# Tuning a minibinder against a TlpA disulfide reductase

The starting design is a 78-residue minibinder that lays its third strand along a loop of the target, a TlpA family protein disulfide reductase from Pseudomonadota.

Target sequence: MNASRRIVLSLAAAGLAGRASAADLVPKINATLLDGTPYGTDTAKGKVLLVNFWATWCGPCREEMPAIEAYYQAHQAKGLEVLALSVDELADEPKVREAAQPFSFRVAMLKKAQLVGFTRVWRMPVSAVIDRQGRIVKQDWFAQPMLDAATLDPVILPLLQAS

Starting design: QEPEATATLERKGGLLFLKVVVKPPDPHFQYAADFKFGGENEERELRELEEMLREIEKYPEFREFVEEVREMVRKARQ

Predicted complex (target, then binder):
């Protein structure tokens, strides 16, 4: 039956001619990591944040996660953060923990998170990228053939170099 | 990948819950979403379901599935 989507359409608020574009929205993520620690866009301020939407039952999602981990390891000291948001049901959190065990990036259940200013996720894997100032610079991103250094570098490296 | 499509609809507490999972022939992604009808944001949920279904029906092998999902939701909401 029905499932809620935590997708927020933009709105906005500004004056008439200044009716906000998507670039003017202040996106927010408030998540609880698998270890219980709160994490979100406020915590990631000053860093470039790659948000990856995945599920344990999503083969293509699982195939790219090792490359995401390698990329995170290579760039975390330069200011890259990674948050993987699982769309799995809460009852399957043990499966999420098992699947995430090889990886050092942050993982949380989407159903335990609040997202504001992000487009709807109904295709996976997709990712979003948030710059050091907390602005969404890419979302609903389906990198072909997958996220890896070749597809991440053109997007992430310029953001890491910006201040 | 082997094309597959499933949709399950459950009535619970006066609400309708729809889960759609589609594995298209393209092996690089999958479609999946949960929708809730009969609650606060029903019009938005219906619009977003239709958006997803329009993308899925671009694959000829899923056109019948998409029509079945539309009919299943329509009947359950009556």
């Amino acid at each position: 039956m029905n499932a809620s989507r935590r997708i927020v359409l933009s709105l906005a608020a500004a004056g008439l001619a200044g009716r906000a574009s998507a670039a003017d929205l202040v996106p927010k993520i408030n998540a609880t990591l698998l270890d219980g620690t709160p994490y979100g866009t406020d915590t990631a301020k000053g860093k470039v944040l790659l948000v990856n939407f995945w599920a344990t039952w999503c083969g293509p999602c699982r195939e790219e996660m090792p490359a995401i981990e390698a990329y995170y390891q290579a760039h975390q000291a330069k200011g890259l953060e990674v948050l993987a948001l699982s769309v799995d049901e809460l009852a399957d959190e043990p499966k999420v923990r098992e699947a995430a065990q090889p990886f050092s990036f942050r993982v949380a259940m989407l159903k335990k998170a609040q997202l504001v200013g992000f487009t709807r996720v109904w295709r996976m894997p997709v990712s979003a990228v948030i710059d050091r100032q907390g602005r969404i610079v890419k979302q609903d991103w389906f990198a072909q053939p997958m996220l890896d250094a070749a597809t991440l570098d053109p997007v992430i490296l310029p953001l890491l170099q910006a201040s | 990948q082997e094309p597959e499509a499933t949709a399950t609809l459950e009535r619970k507490g006066g609400l309708l819950f729809l889960k759609v999972v589609v594995k298209p022939p393209d092996p690089h992604f999958q479609y999946a979403a949960d929708f809730k009808f009969g609650g606060e944001n029903e019009e938005r949920e219906l619009r977003e379901l239709e958006e997803m279904l329009r993308e899925i029906e671009k694959y000829p092998e899923f056109r019948e599935f998409v029509e079945e999902v539309r009919e299943m939701v329509r009947k359950a909401r009556q």

Binder Q30 and A32 form backbone hydrogen bonds with target M124 and W122, respectively. The binder's third strand and first helix both meet target W122 and R120, while the loop before that strand reaches target P60, R123 and F142.

All structures and effects on binding here are computed, not measured. Each variant adds swaps to the template, the best binder so far.

## 1. F35N, K36F, E48D

Q: Do these swaps make a weaker binder?

A: Yes, it is predicted to be weaker. Binder F35 and E48 both lie against target R120, with E48 forming a salt bridge, while binder K36 has no lasting contact. The variant cannot be placed reliably, perhaps because losing the ring and shortening the acid leave that arginine less supported.

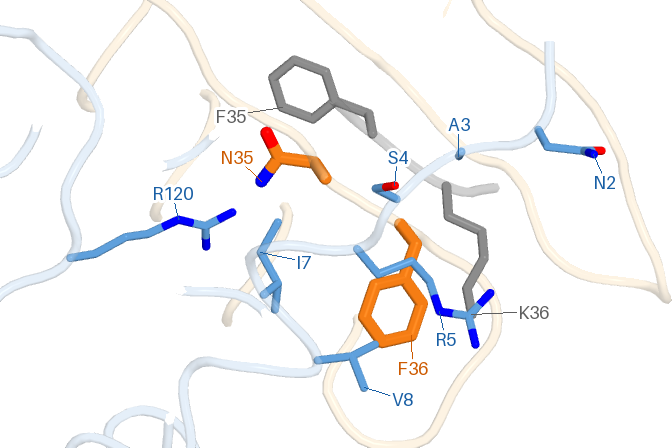
K36F and F35N with target R5, I7, V8 and R120, showing old side chains in gray, new ones in orange and target residues in blue. The close-ups each come from a single predicted structure, whose polar contacts are dashed; some don't hold up in repeat predictions, and the text doesn't count them.

## 2. E10Y, L18P

Q: Does this pair help or hurt?

A: It hurts predicted binding. Binder E10 only grazes target N2 and binder L18 has no regular target partner, yet the pose becomes uncertain. Proline lacks a backbone NH, so it may disrupt the binder's second strand.

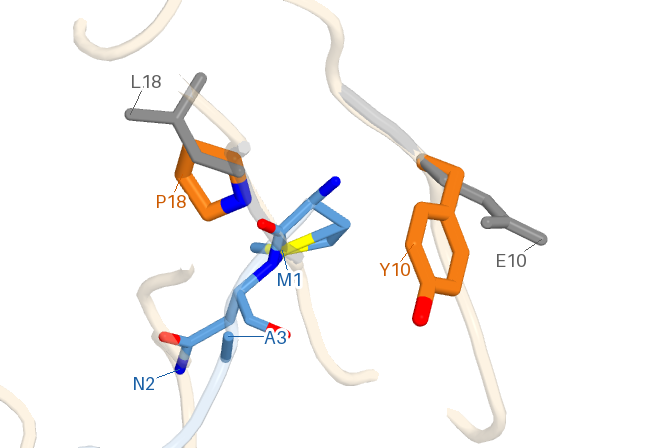
E10Y and L18P, overlaid beside target M1, N2 and A3.

## 3. Y31V, E55Y

Q: Say we make both swaps. Gain, loss or no real change?

A: No real change is predicted, so the template stays. Binder V31 keeps target W122 but loses R123, while binder Y55 rests on that tryptophan and hydrogen-bonds to that arginine, possibly compensating. The pose shifts, and binder H28 leaves target F142 and P145.

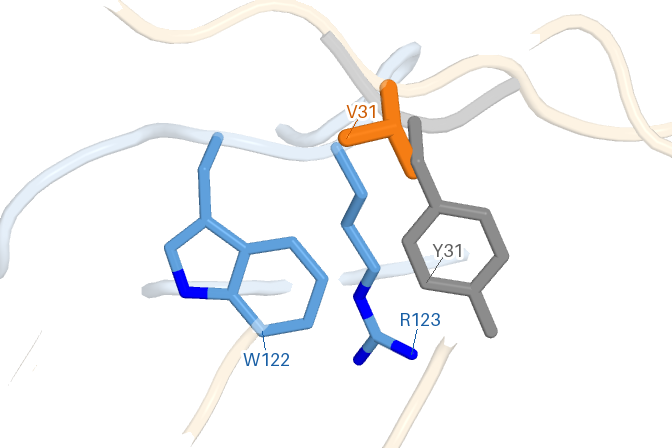
Y31V with target W122 and R123.

## 4. F29Y, A32K, E48L

Q: Which label fits this variant: gain, loss or neutral?

A: Loss, by prediction. In the template, binder F29 touches target R123 and F142, binder A32 meets target W57, and binder E48 pairs with target R120. No dependable pose remains. Lysine may crowd the paired strand, and leucine cannot form a salt bridge.

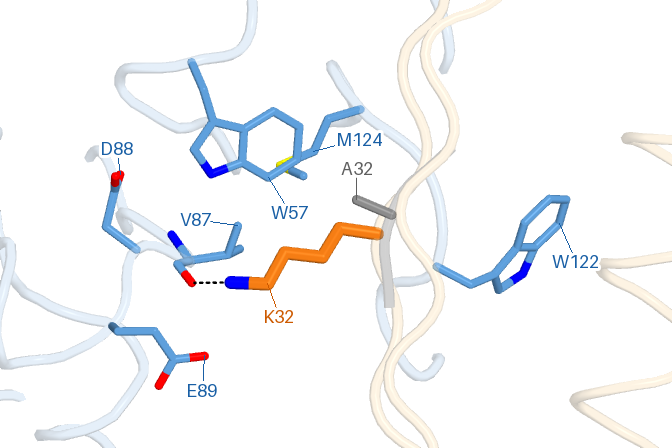
A32K among target W57, V87, E89 and W122.

## 5. F17L, F29W, K36T

Q: Is it true that these swaps leave binding unaffected?

A: Yes, computed binding is essentially unaffected, and the template stays. Binder W29 keeps target F142 but gives up R123 as the pose moves. Binder positions 17 and 36 have no consistent target contact before or after.

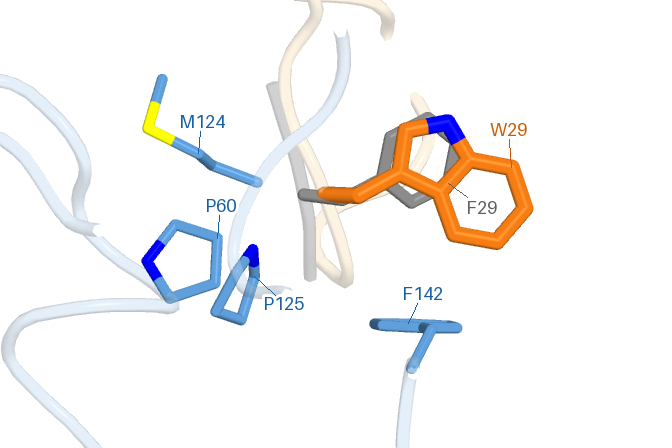
F29W, overlaid near target P60, M124 and F142.

## 6. T8W, Y31S

Q: Does this variant gain or lose affinity compared with the template?

A: It loses predicted affinity, and its placement is unclear. Serine removes the ring that binder Y31 lays against target W122 and R123. That may explain the loss, though T8W, outside the interface, could contribute.

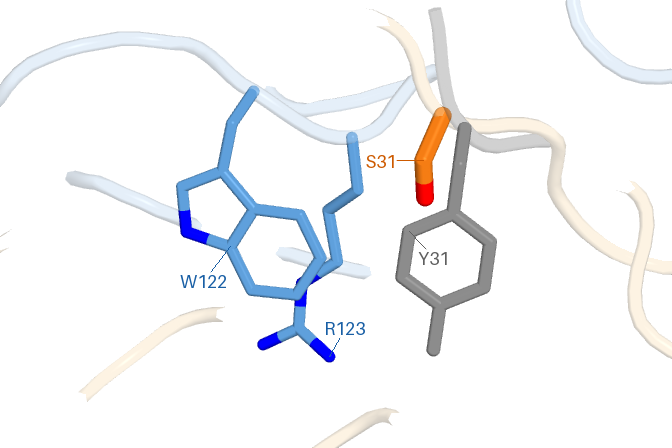
Y31S with target W122 and R123.

## 7. L9F, R44K, E51L

Q: Might these swaps weaken the binder?

A: It is modelled as no weaker, just equivalent, so the template stays. Binder positions 9 and 44 hold no target contact, and 51 still only brushes target W122. The shifted pose loses the salt bridge from binder E48 to target R120 without evident cost.

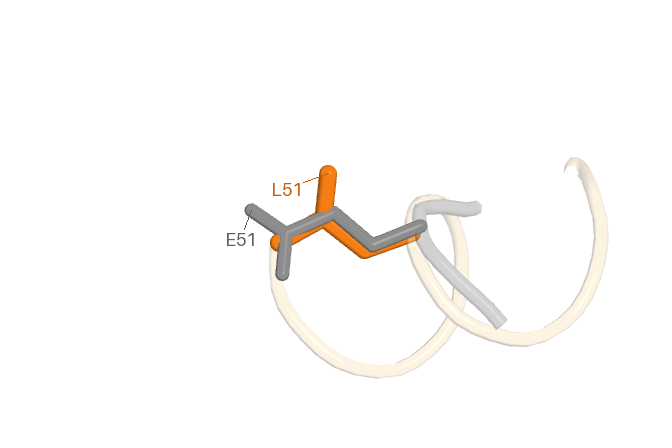
E51L, with no target residue near enough to draw.

## 8. L9Y, P27W, Q30Y

Q: Do these aromatic swaps help or hurt?

A: Neither, by prediction, and they are set aside. Binder Y30 keeps its contacts and adds target W57, binder Y9 reaches target L9, and binder W27 skims target P60 and Q144. Binder H28 loses target F142 and P145, which may offset the additions.

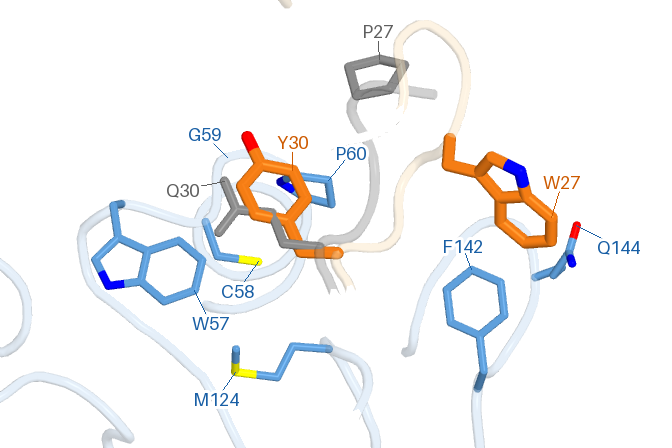
Q30Y and P27W, overlaid near target W57, C58, P60 and Q144.

## 9. E51A, E55D

Q: Say we shorten both helix residues. Gain, loss or no real change?

A: A predicted gain, and this becomes the template. Binder A51 still grazes target W122, and binder D55 still leans on it. The pose shifts, and binder Y31 loses target R123. Shorter side chains may let the helix settle better, but the contacts do not explain the gain.

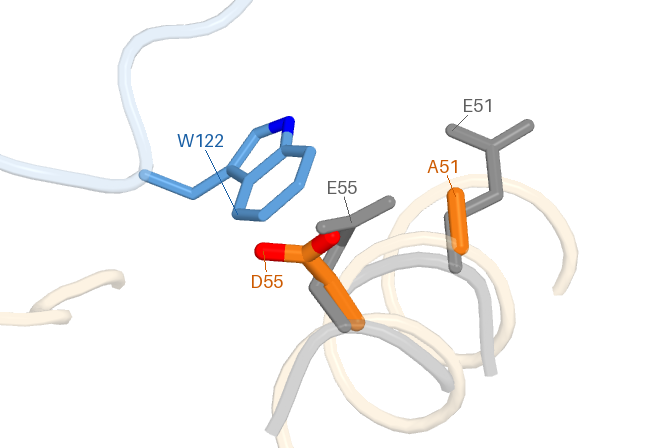
E55D and E51A beside target W122.

## 10. P27M, Y31L, A51V

Q: Should this variant be labelled gain, loss or neutral?

A: Loss is the prediction. Binder Y31 sits against target W122, which binder A51 brushes, while binder P27 skims target P60. The variant has no clear pose. Reshaping two neighbours of the tryptophan may spoil the fit.

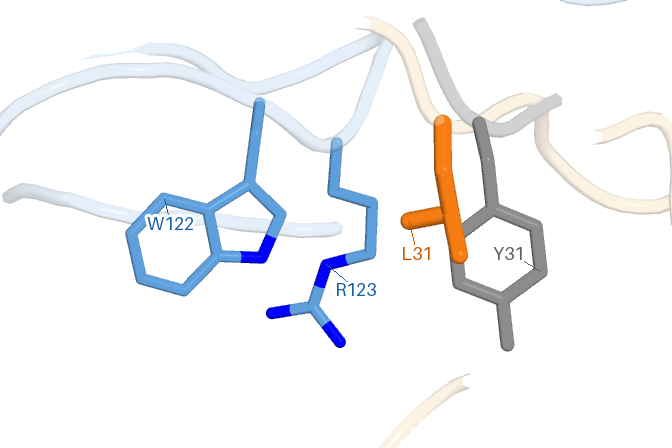
Y31L with target W122 and R123.

## 11. Y31Q, D55I

Q: Is it true that this pair leaves binding unchanged?

A: No, predicted binding drops sharply. Both replaced residues contact target W122, and the variant finds no reliable placement. Changing strand and helix together probably disturbs the surface around that ring.

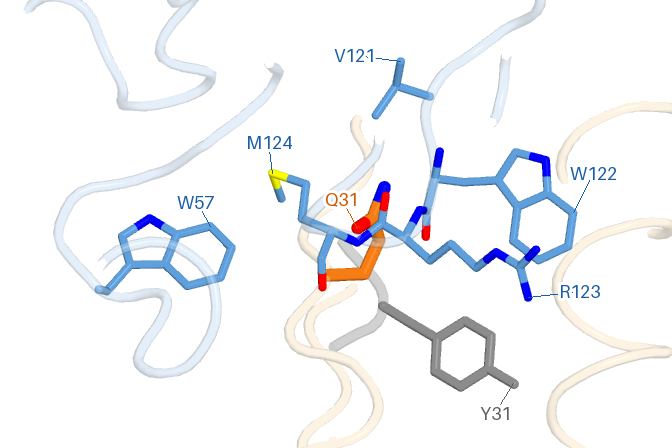
Y31Q, overlaid near target W57, W122 and R123.

## 12. A32T, E45S

Q: Is affinity gained or lost with these swaps?

A: Predicted affinity falls a long way, and the pose is unresolved. Branched threonine may crowd target W57 or strain the backbone bond to target W122. Serine also gives up the salt bridge from binder E45 to target R120, so either swap could be responsible.

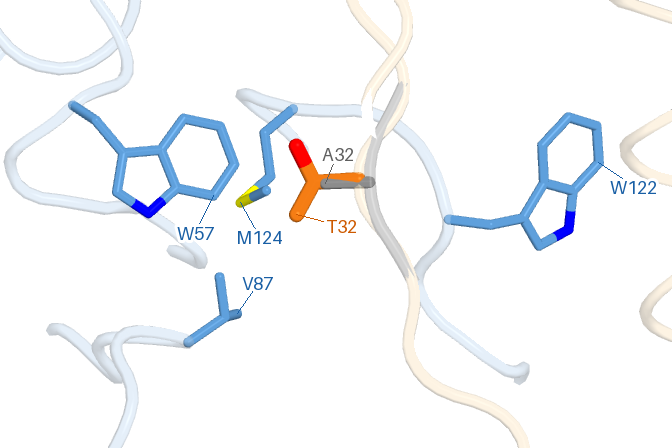
A32T, overlaid among target W57, V87, W122 and M124.

## 13. K19R, Y31F

Q: Would these swaps give a weaker binder?

A: Yes, weaker binding is predicted. In the template, binder K19 forms a salt bridge with target E89, and binder Y31 meets target W122. Charge and ring are both preserved, yet the pose is uncertain, suggesting that lysine's shape or tyrosine's hydroxyl matters.

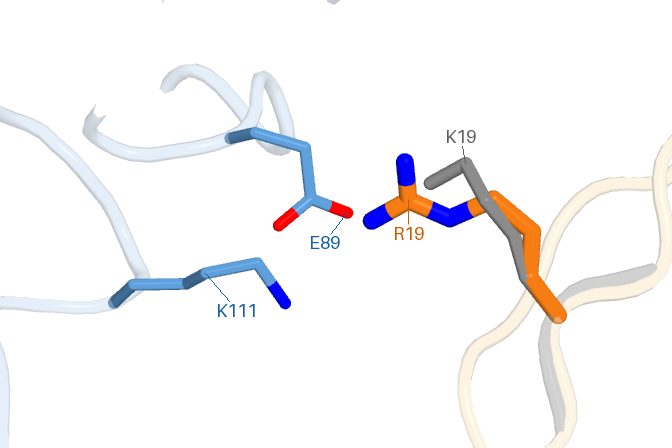
K19R, overlaid beside target E89 and K111.

## 14. F29P, K75E

Q: Does this pair help or hurt?

A: It helps predicted binding greatly, and the variant becomes the template. Binder P29 keeps target R123 and F142, while binder position 75 stays out of the interface. Binder K23 gains target W57, and binder Y31 regains target R123. Binder E48 trades its salt bridge with target R120 for a hydrogen bond to target W122. Proline may stiffen the loop leading into the paired strand, although its effect cannot be separated from that of K75E.

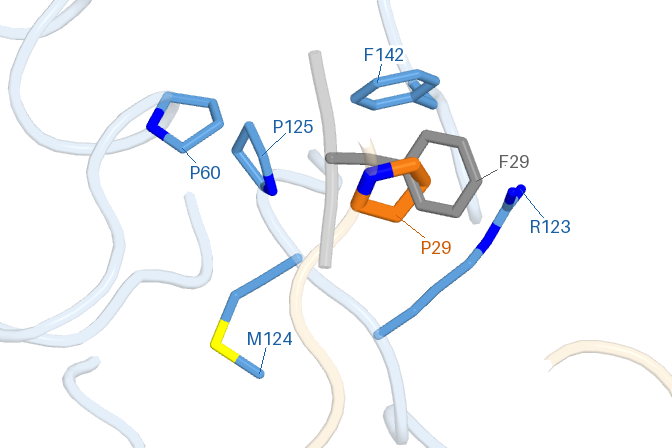
F29P with target P60, R123 and F142.

## 15. D26E, F35G, E45D

Q: Say we build in all three. Gain, loss or no real change?

A: A large predicted loss, with no trustworthy pose. In the template, binder D26 rests on target P60, while binder F35 and E45 hold target R120. Glycine removes the ring and may loosen the strand, and aspartate may fall short of the arginine.

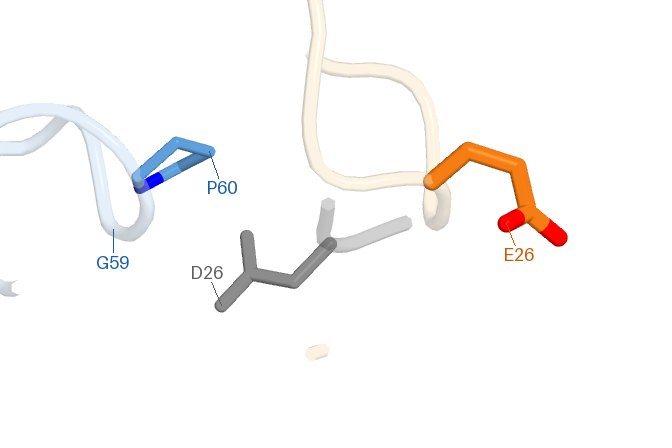
D26E, overlaid beside target G59 and P60.

## 16. R44E, K58Q, E61A

Q: Gain, loss or neutral: which describes this variant?

A: Gain, as computed, making it the template. The pose shifts, but none of these helix positions holds a target contact before or after. The binder's more negative charge might suit target R120 and R123, though the contacts offer no explanation.

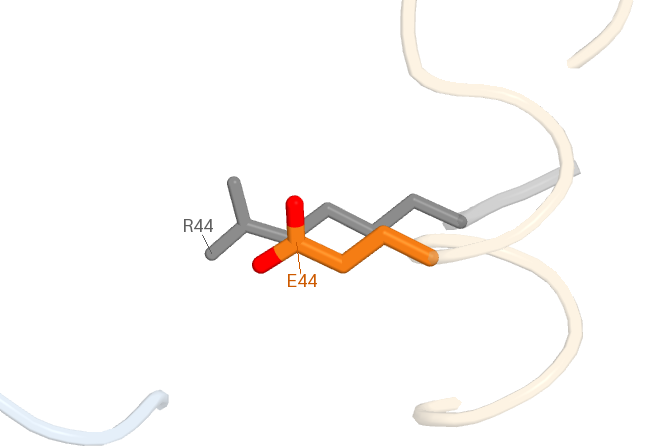
R44E, with no target residue near enough to draw.

## What this target wants

The best design carries F29P, R44E, E51A, E55D, K58Q, E61A and K75E. It is predicted to bind far better than the start, with a confidently modelled interface.

Final design: QEPEATATLERKGGLLFLKVVVKPPDPHPQYAADFKFGGENEEEELRELEAMLRDIEQYPAFREFVEEVREMVREARQ

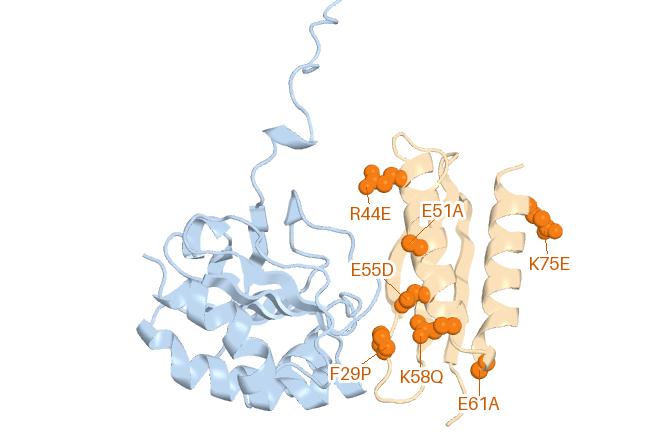
The final complex, with the target pale blue, the binder pale orange and side chains that differ from the start as orange spheres.

Swaps always come in groups here, so preferences at single positions are inferences. The predictions favor backbone pairing from binder Q30 and A32 to target M124 and W122, with a small side chain at binder 32 and proline at 29. Around target W122, they favor binder Y31, A33 and M52, together with short A51 and D55.

Target R120 appears to want a ring at binder 35 and glutamates at 45 and 48. Binder K19 and D34 supply opposite charges to target E89 and K111, while binder V21 and K23 cover target W57.

The predictions argue against enlarging binder 32, stripping the partners of target R120, or putting proline in the binder's second strand. Replacing binder Y31 also looks risky, since only valine, accompanied by E55Y, preserves predicted binding.